The target is the putative lipoprotein LppU from Mycobacteroides.

Target sequence: MPATGLSQQDSTDFSNIPGQFPSPASLTANGEREAPVGGCVNLSGPAVSAVLALVDCGSQQYTYRIVQRVNRSRECGDADRSYYRNSKESGQYTACLDLAWDKGSCLNLGNPVTKVACDDPNAPEKYKPIKVVLNTTTVDACANGGYPHPQRRFTVCTQRQP

Starting binder sequence: MTRAELEALVARLREEALREIDEAERASGPDSSASFEFERPQLRDGRLILRVSSPAGRIELTAPVSQ

Folding the sequences together gives this model.
């Protein structure tokens, strides 16, 4: 078989995914201080009263990255999650969030999402990041599925842990 | 079903979920916050299932995938 003409670029650098940040970075100045694009955050609380908090990018509490700030969740395209906020202090904005995959740790995809050891016996929905596949809209290059991003054209391959 | 047909179905279900989310945000009162998440699509008994976590709870959208 000849080498495929498909240009797939695999990476294990989950902190620098080409194309992860849409243009424009923001559609609103609202929330710029508390939810800056590129910020490392923790998302907690129930969906009806969610709490977004900036955290250090090296922190165990770093579970999402803000990739865009928009007005409404519908504008977040293929982001993994959105955080809608309306307050007197910040006005109305929505932070578009991608899961903060990290080499060497797992995410437990519960509510809230938490960073856990991949062998944590008390975490029932653990997923390990395997690789990022660029220039794709599907999970076809992922042996065990993952998170495709059809608009930004990258897929994070994951593997569920026992 | 072809890959392209499945992708189109997922996109349609996503658009329906986004309309429901938009309605929820418009119904939100002042001083509110919420988070929304699309679960990975599941295929069950010939139906594609897309679940969305929202302030209204878990919203489930389905569509047939067989001819």
């Amino acid at each position: 078989m000849p080498a495929t003409g498909l240009s797939q670029q695999d990476s294990t650098d989950f902190s620098n995914i080409p194309g992860q940040f849409p243009s424009p970075a923001s559609l609103t100045a609202n929330g710029e201080r508390e939810a800056p694009v590129g910020g490392c955050v923790n998302l907690s609380g129930p969906a009806v009263s969610a709490v977004l908090a900036l955290v250090d990018c090296g922190s165990q509490q770093y579970t999402y990255r803000i990739v865009q700030r928009v007005n409404r969740s519908r504008e977040c395209g293929d982001a993994d999650r959105s955080y809608y906020r309306n307050s007197k202090e910040s006005g109305q904005y929505t932070a578009c969030l991608d899961l903060a995959w990290d080499k060497g740790s797992c995410l437990n995809l519960g509510n809230p999402v938490t960073k856990v050891a991949c062998d944590d016996p008390n975490a029932p929905e653990k997923y390990k990041p395997i690789k990022v596949v660029l220039n794709t809209t599907t999970v076809d290059a992922c042996a065990n599925g993952g998170y495709p991003h059809p608009q930004r054209r990258f897929t994070v391959c994951t593997q569920r842990q026992p | 079903m072809t890959r392209a047909e499945l992708e189109a179905l997922v996109a349609r279900l996503r658009e329906e979920a986004l309309r429901e989310i938009d309605e929820a945000e418009r119904a939100s009162g002042p001083d509110s916050s919420a988070s929304f998440e699309f679960e990975r699509p599941q295929l069950r008994d010939g139906r594609l299932i897309l679940r969305v976590s929202s302030p209204a709870g878990r919203i489930e959208l389905t569509a047939p995938v067989s001819q």

All structures and effects on binding described here come from a prediction model and are informed guesses, not measurements.

## Variant 1: R3->E

R3->E is predicted to be neutral, so the starting design is kept. R3, in the binder's first helix, forms a salt bridge with target D140, whereas E3 puts a like charge beside that aspartate. Tolerance of a full charge reversal suggests that this pair contributes little.

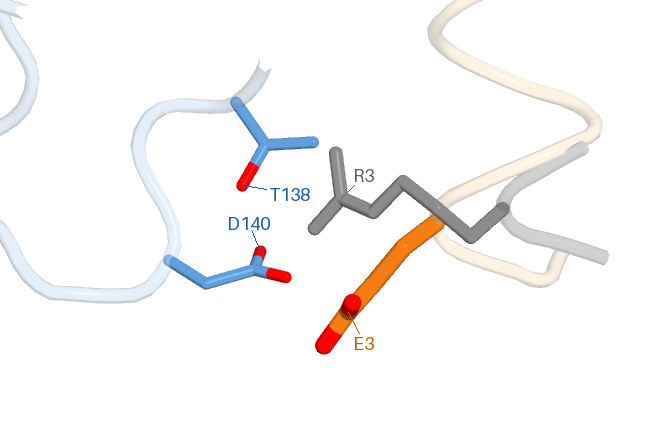
R3->E near target T138 and D140, with the old side chain gray, the new one orange and target residues blue. Only one of the repeated predictions is pictured each time, with dashes for its possible hydrogen bonds; some don't hold up in repeat predictions, and the text doesn't count them.

## Variant 2: E25->K/S28->R

E25->K/S28->R gives a large predicted loss. Binder E25, in the first helix, lies against target R72, S73 and Y84 and hydrogen-bonds to the side chain and backbone of S73. Loop residue S28 only grazes target Y84. The variant cannot be placed reliably on the target. Added positive charge near R72 is a plausible cause, though the swaps are not tested separately.

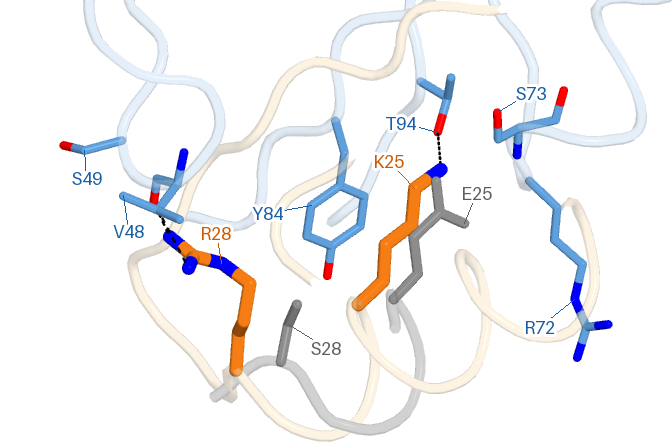
E25->K/S28->R with target V48, S49, R72, S73, Y84 and T94.

## Variant 3: D22->Y/E25->D

D22->Y/E25->D is predicted to weaken binding greatly. Helix residue D22 normally pairs with the charge of target R72 and rests against R74. Tyrosine removes its charge, while the shorter aspartate at 25 may not reach target S73. Either could matter, but the model finds no dependable binding mode to inspect.

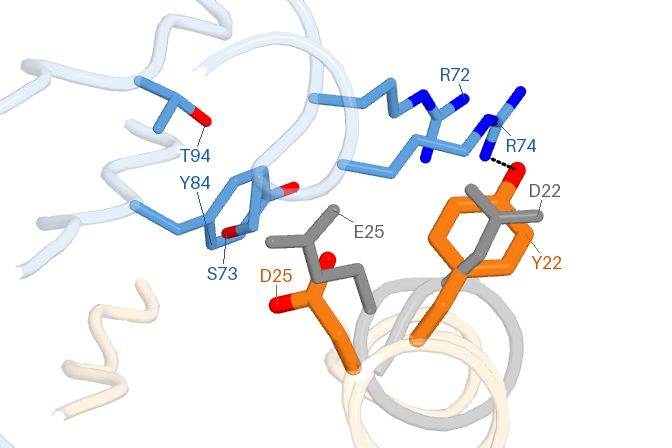
D22->Y/E25->D with target R72, S73, R74, Y84 and T94.

## Variant 4: S33->A

S33->A is predicted to strengthen binding and becomes the best design so far. In the binder's first strand, S33 hydrogen-bonds to the backbone of target A50 and touches Y83. A33 bonds to A50 through its own backbone and contacts both Y83 and R85. Binder D22 also gains bonds to target R72 and R74, and binder S35 to R81. A small nonpolar side chain may let the strand seat more closely.

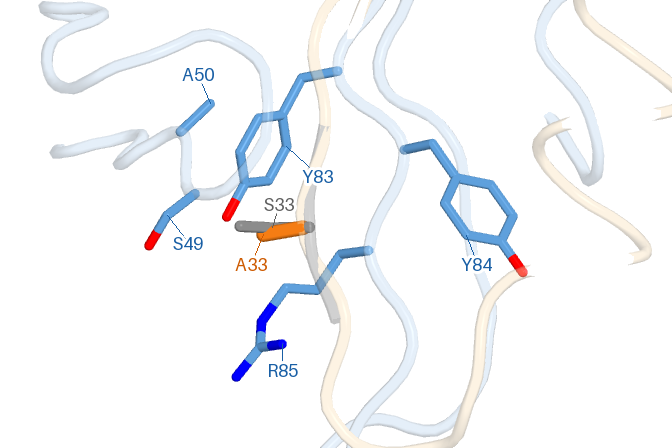
S33->A with target S49, A50, Y83, Y84 and R85.

## Variant 5: E25->W

With E25->W, the binder is predicted to bind much more weakly. Tryptophan lies against target N71, R72, Y84 and Q92, but gives up the glutamate's salt bridge to R72 and hydrogen bonds to S73. Binder D22 and R26 also lose contacts with R72. This single swap suggests that bulk cannot substitute for the polar interactions at 25.

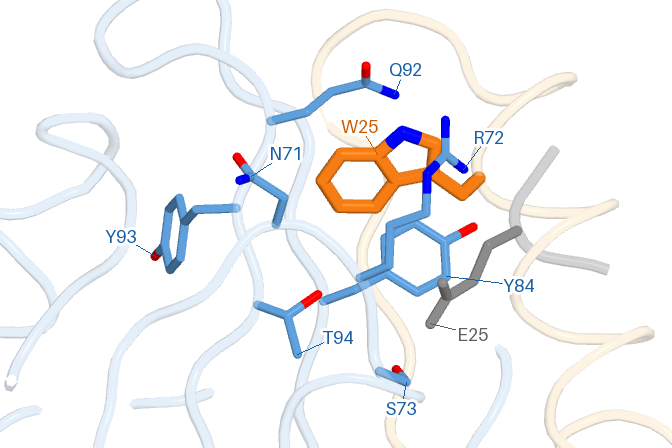
E25->W with target N71, R72, S73, Y84 and Q92.

## Variant 6: E37->M/R40->L

E37->M/R40->L leaves predicted binding about the same and is not adopted. In the first strand, M37 trades the glutamate's salt bridge with target R81 for contact with L43, A47 and A50 and a backbone bond to A47, while still touching R81. In the following loop, L40 loses the arginine's contact with target Y147. Gains and losses may roughly cancel.

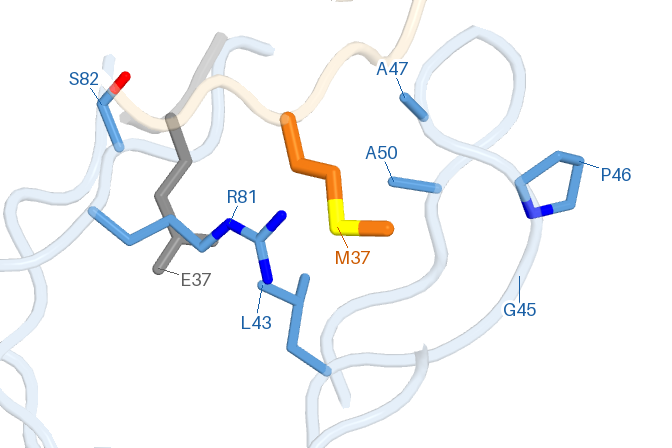
E37->M with target L43, A47, A50 and R81, the old binder overlaid on the new pose.

## Variant 7: D31->F

D31->F is predicted to be strongly deleterious. D31, at the start of the first strand, makes a backbone hydrogen bond with target N86 and sits near the like-charged E89. Phenylalanine removes that charge, yet the complex can no longer be modelled with confidence. A large hydrophobic ring may suit this polar spot poorly, but no new contacts are available to confirm it.

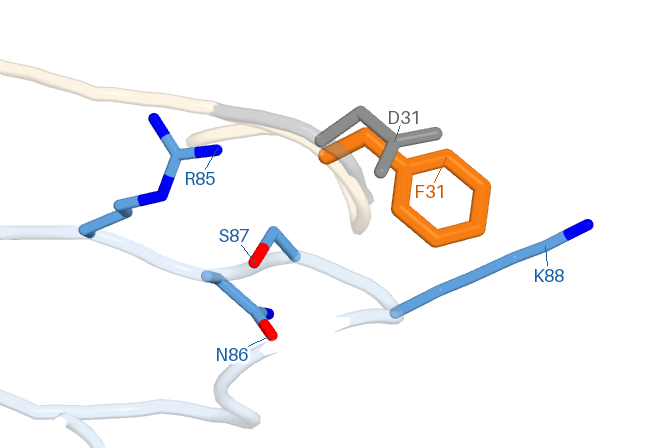
D31->F with target R85, N86, S87 and K88.

## Variant 8: L18->D

L18->D brings a large predicted loss. Both side chains at this helix position touch target R74, but aspartate forms no salt bridge with it. One turn away, binder D22 loses its salt bridges to R72 and R74 and its hydrogen bond to R72. Leucine probably supplies a nonpolar surface for the arginine's long side chain, helping to hold the helix in place.

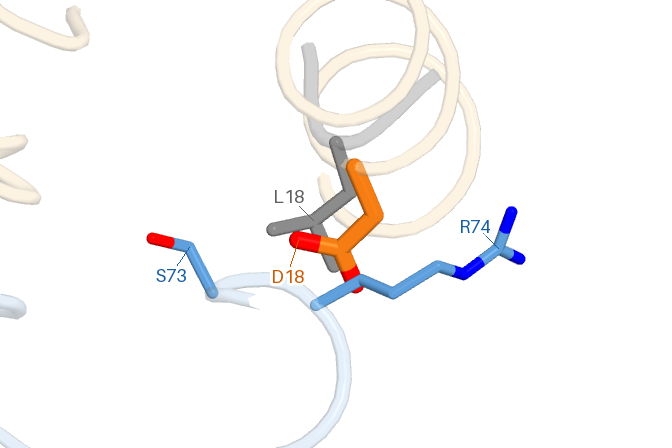
L18->D with target S73 and R74.

## Variant 9: R3->A/A33->R

R3->A/A33->R is predicted to weaken binding. A3 loses the salt bridge to target D140. R33 contacts target S49, A50, Y83 and R85 and hydrogen-bonds to Y83, but loses the backbone bond to A50 and places positive charge beside R85. Since position 3 tolerates charge reversal, crowding or repulsion at 33 is the likelier cause.

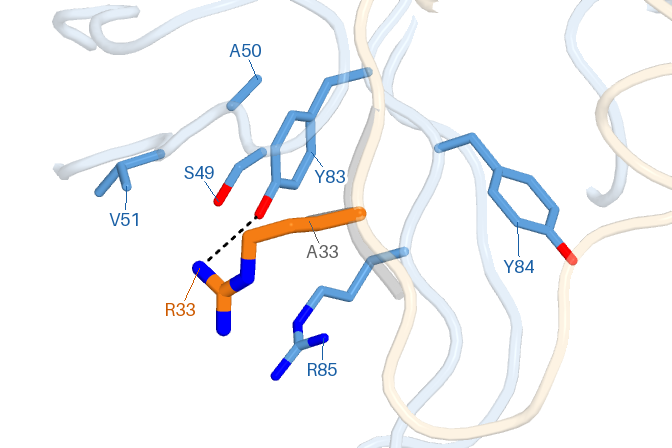
A33->R with target S49, A50, Y83 and R85.

## Variant 10: L18->M/A33->P

L18->M/A33->P is predicted to be neutral, and the best design so far stands. M18 keeps a nonpolar contact with target R74 and also reaches S73. Proline has no backbone NH, and P33 leaves target A50, Y83 and R85 for S87 as the binder shifts. New backbone bonds, from binder A34 to target N86 and binder S35 to target S49, may offset the contacts that binder D22 loses with R72 and R74.

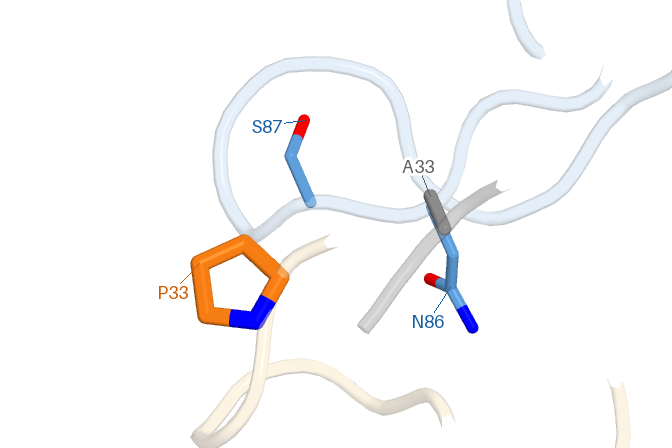
A33->P with target N86 and S87, the old binder overlaid on the new pose.

## Variant 11: L18->F/I21->V

L18->F/I21->V gives a predicted loss. In the first helix, F18 still rests against target R74, and V21, like the isoleucine, only brushes target S73. Binder D22 and S35 lose hydrogen bonds to target R72 and R81, respectively. The nearly unchanged local contacts do not explain the result.

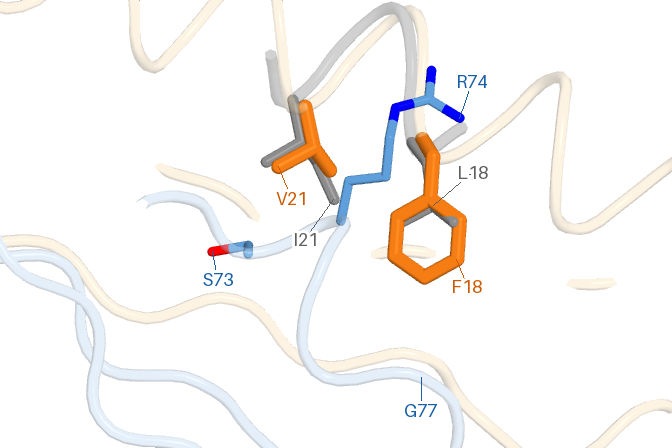
L18->F/I21->V with target S73, R74 and G77.

## Variant 12: V10->A/F36->Y

V10->A/F36->Y is predicted to bind more tightly, and both swaps are carried forward. Helix position 10 has no lasting contact with the target before or after. In the strand, Y36 keeps the backbone bond to target S82, while its neighbor S35 gains hydrogen bonds to target R81 and S82 and contact with Y83. The benefit may come indirectly from a better-seated strand, and cannot be assigned to either swap.

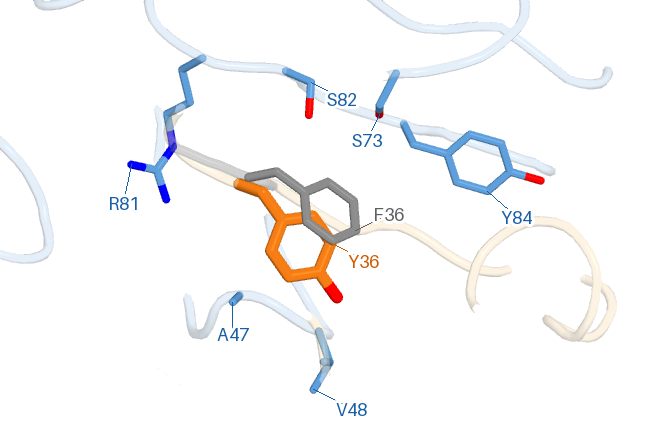
F36->Y with target A47, V48, S73, R81, S82 and Y84.

## Variant 13: P30->G

P30->G is predicted to be deleterious. This loop position, just before the first strand, makes only glancing contact with target N86 as either residue. The first helix gains some contacts, but binder S35 loses those it had just acquired with target R81, S82 and Y83. Proline's rigidity may help position the strand in a way that flexible glycine cannot.

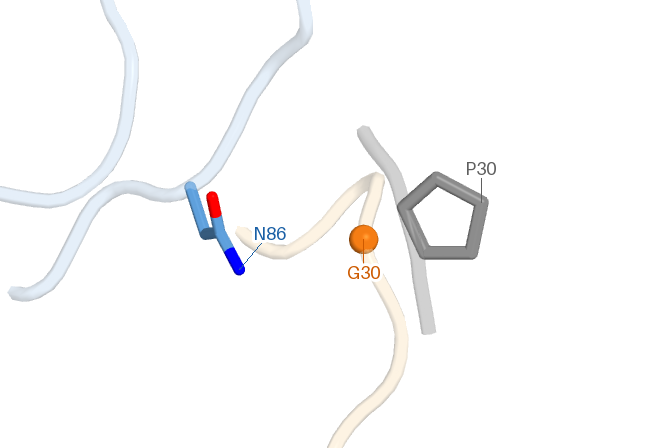
P30->G with target N86.

## Variant 14: E25->A/A33->P

E25->A/A33->P is predicted to weaken binding sharply. A25 still touches target Y84 but cannot bond to R72 or S73. P33 loses backbone bonds to target S49 and A50 and contact with Y83, and merely skims R85. Proline at 33 was tolerated alongside M18, whereas every variant replacing E25 fares badly, so the missing glutamate is the stronger suspect.

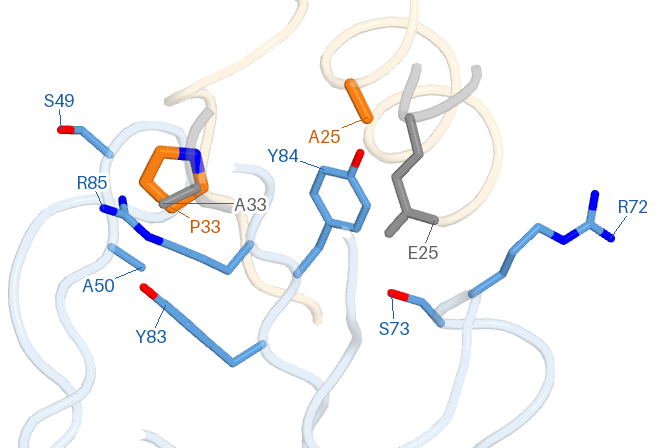
E25->A/A33->P with target S49, A50, R72, S73, Y83, Y84 and R85.

## Variant 15: Y36->I/R51->Y

With Y36->I/R51->Y, the design is predicted to bind more weakly. I36 retains the backbone bond to target S82, while Y51, in the binder's third strand, gives up the arginine's salt bridge to target E125. Binder E25 also loses its salt bridge to R72, and binder S35 loses contacts with R81 and Y83. Either the missing ring at 36 or the missing charge at 51 could be responsible.

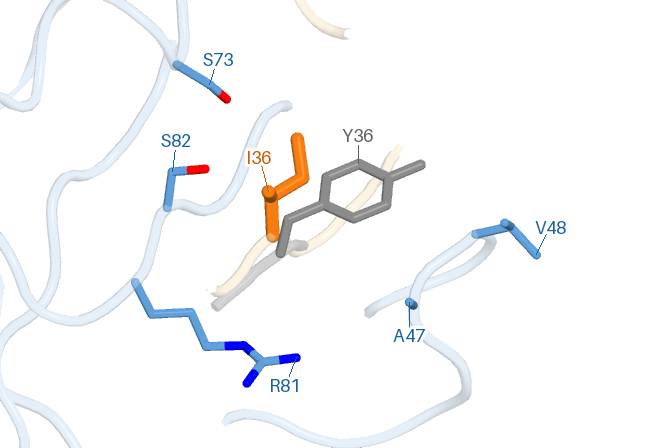
Y36->I with target A47, V48, S73, R81 and S82.

## Variant 16: E37->R/R40->P

E37->R/R40->P gives a large predicted gain and becomes the best design so far. R37 gives up the salt bridge to target R81 but stays against it, despite their like charges, and hydrogen-bonds to the backbone of target L109 and G110. Arginine's length and hydrogen-bond donors suit such backbone carbonyls.

P40 contacts target Y147 in place of D78, P148 and P150, and may stiffen its loop. Binder E7 and R14 gain hydrogen bonds to target T137 and A79, respectively, although A33 loses its backbone bonds. Neither swap is tested alone, so the credit belongs to the pair.

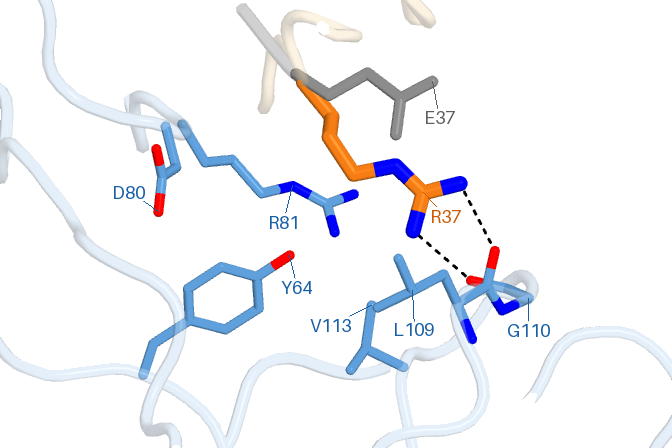
E37->R with target Y64, D80, R81, L109, G110 and V113.

## Variant 17: R14->Y/F38->K

R14->Y/F38->K is predicted to be strongly deleterious. Helix residue R14 hydrogen-bonds to the backbone of target G77 and A79 and lies against D78, whereas Y14 hardly reaches G77. In the strand, K38 keeps the backbone bond to target D80 and adds a hydrogen bond to the backbone of S73. Binder E7, L18 and P55 all lose target contacts. Losing the arginine's bonds, or replacing an aromatic ring with a charge, may unsettle the wider interface.

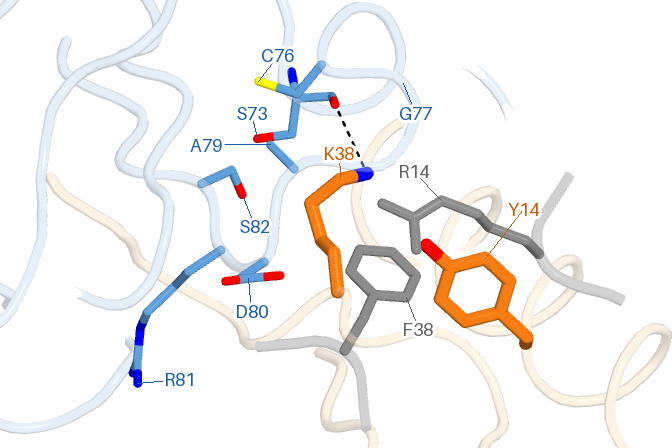
R14->Y/F38->K with target S73, G77, A79, D80 and S82.

## Final design

The best design overall is variant 16, which carries V10->A/S33->A/F36->Y/E37->R/R40->P. It is predicted to bind far more tightly than the starting design, with a confidently modelled interface.

Final binder sequence: MTRAELEALAARLREEALREIDEAERASGPDSAASYRFEPPQLRDGRLILRVSSPAGRIELTAPVSQ

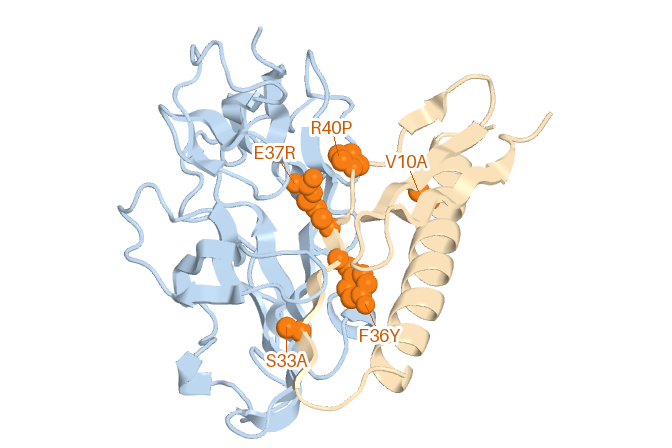
The final complex, with the target pale blue, the binder pale orange and side chains that differ from the start shown as orange spheres.

## What this target wants

The predictions favor a binder strand, residues 31 to 38, that pairs through its backbone with target D80, S82, Y84 and N86. They favor a rigid P30 leading into it, aspartate over phenylalanine at 31, and a small alanine at 33 against target Y83. The best combination also has an aromatic Y36, a long R37 reaching the backbone of target L109 and G110, and P40 against target Y147, although each of these arrived with a second swap.

Alongside the strand, the predictions favor a helix that complements target R72, S73 and R74. E25 supplies negative charge and hydrogen bonds, D22 adds another acid, and position 18 suits a nonpolar side chain such as leucine or perhaps methionine. R14 ties the helix to the backbone of target G77 and A79, while the charge at position 3 appears unimportant.

The clearest predicted liabilities are replacing E25, aspartate at 18, phenylalanine at 31 and glycine at 30. Evidence from paired swaps also argues against arginine at 33 and against removing R14 and F38 together.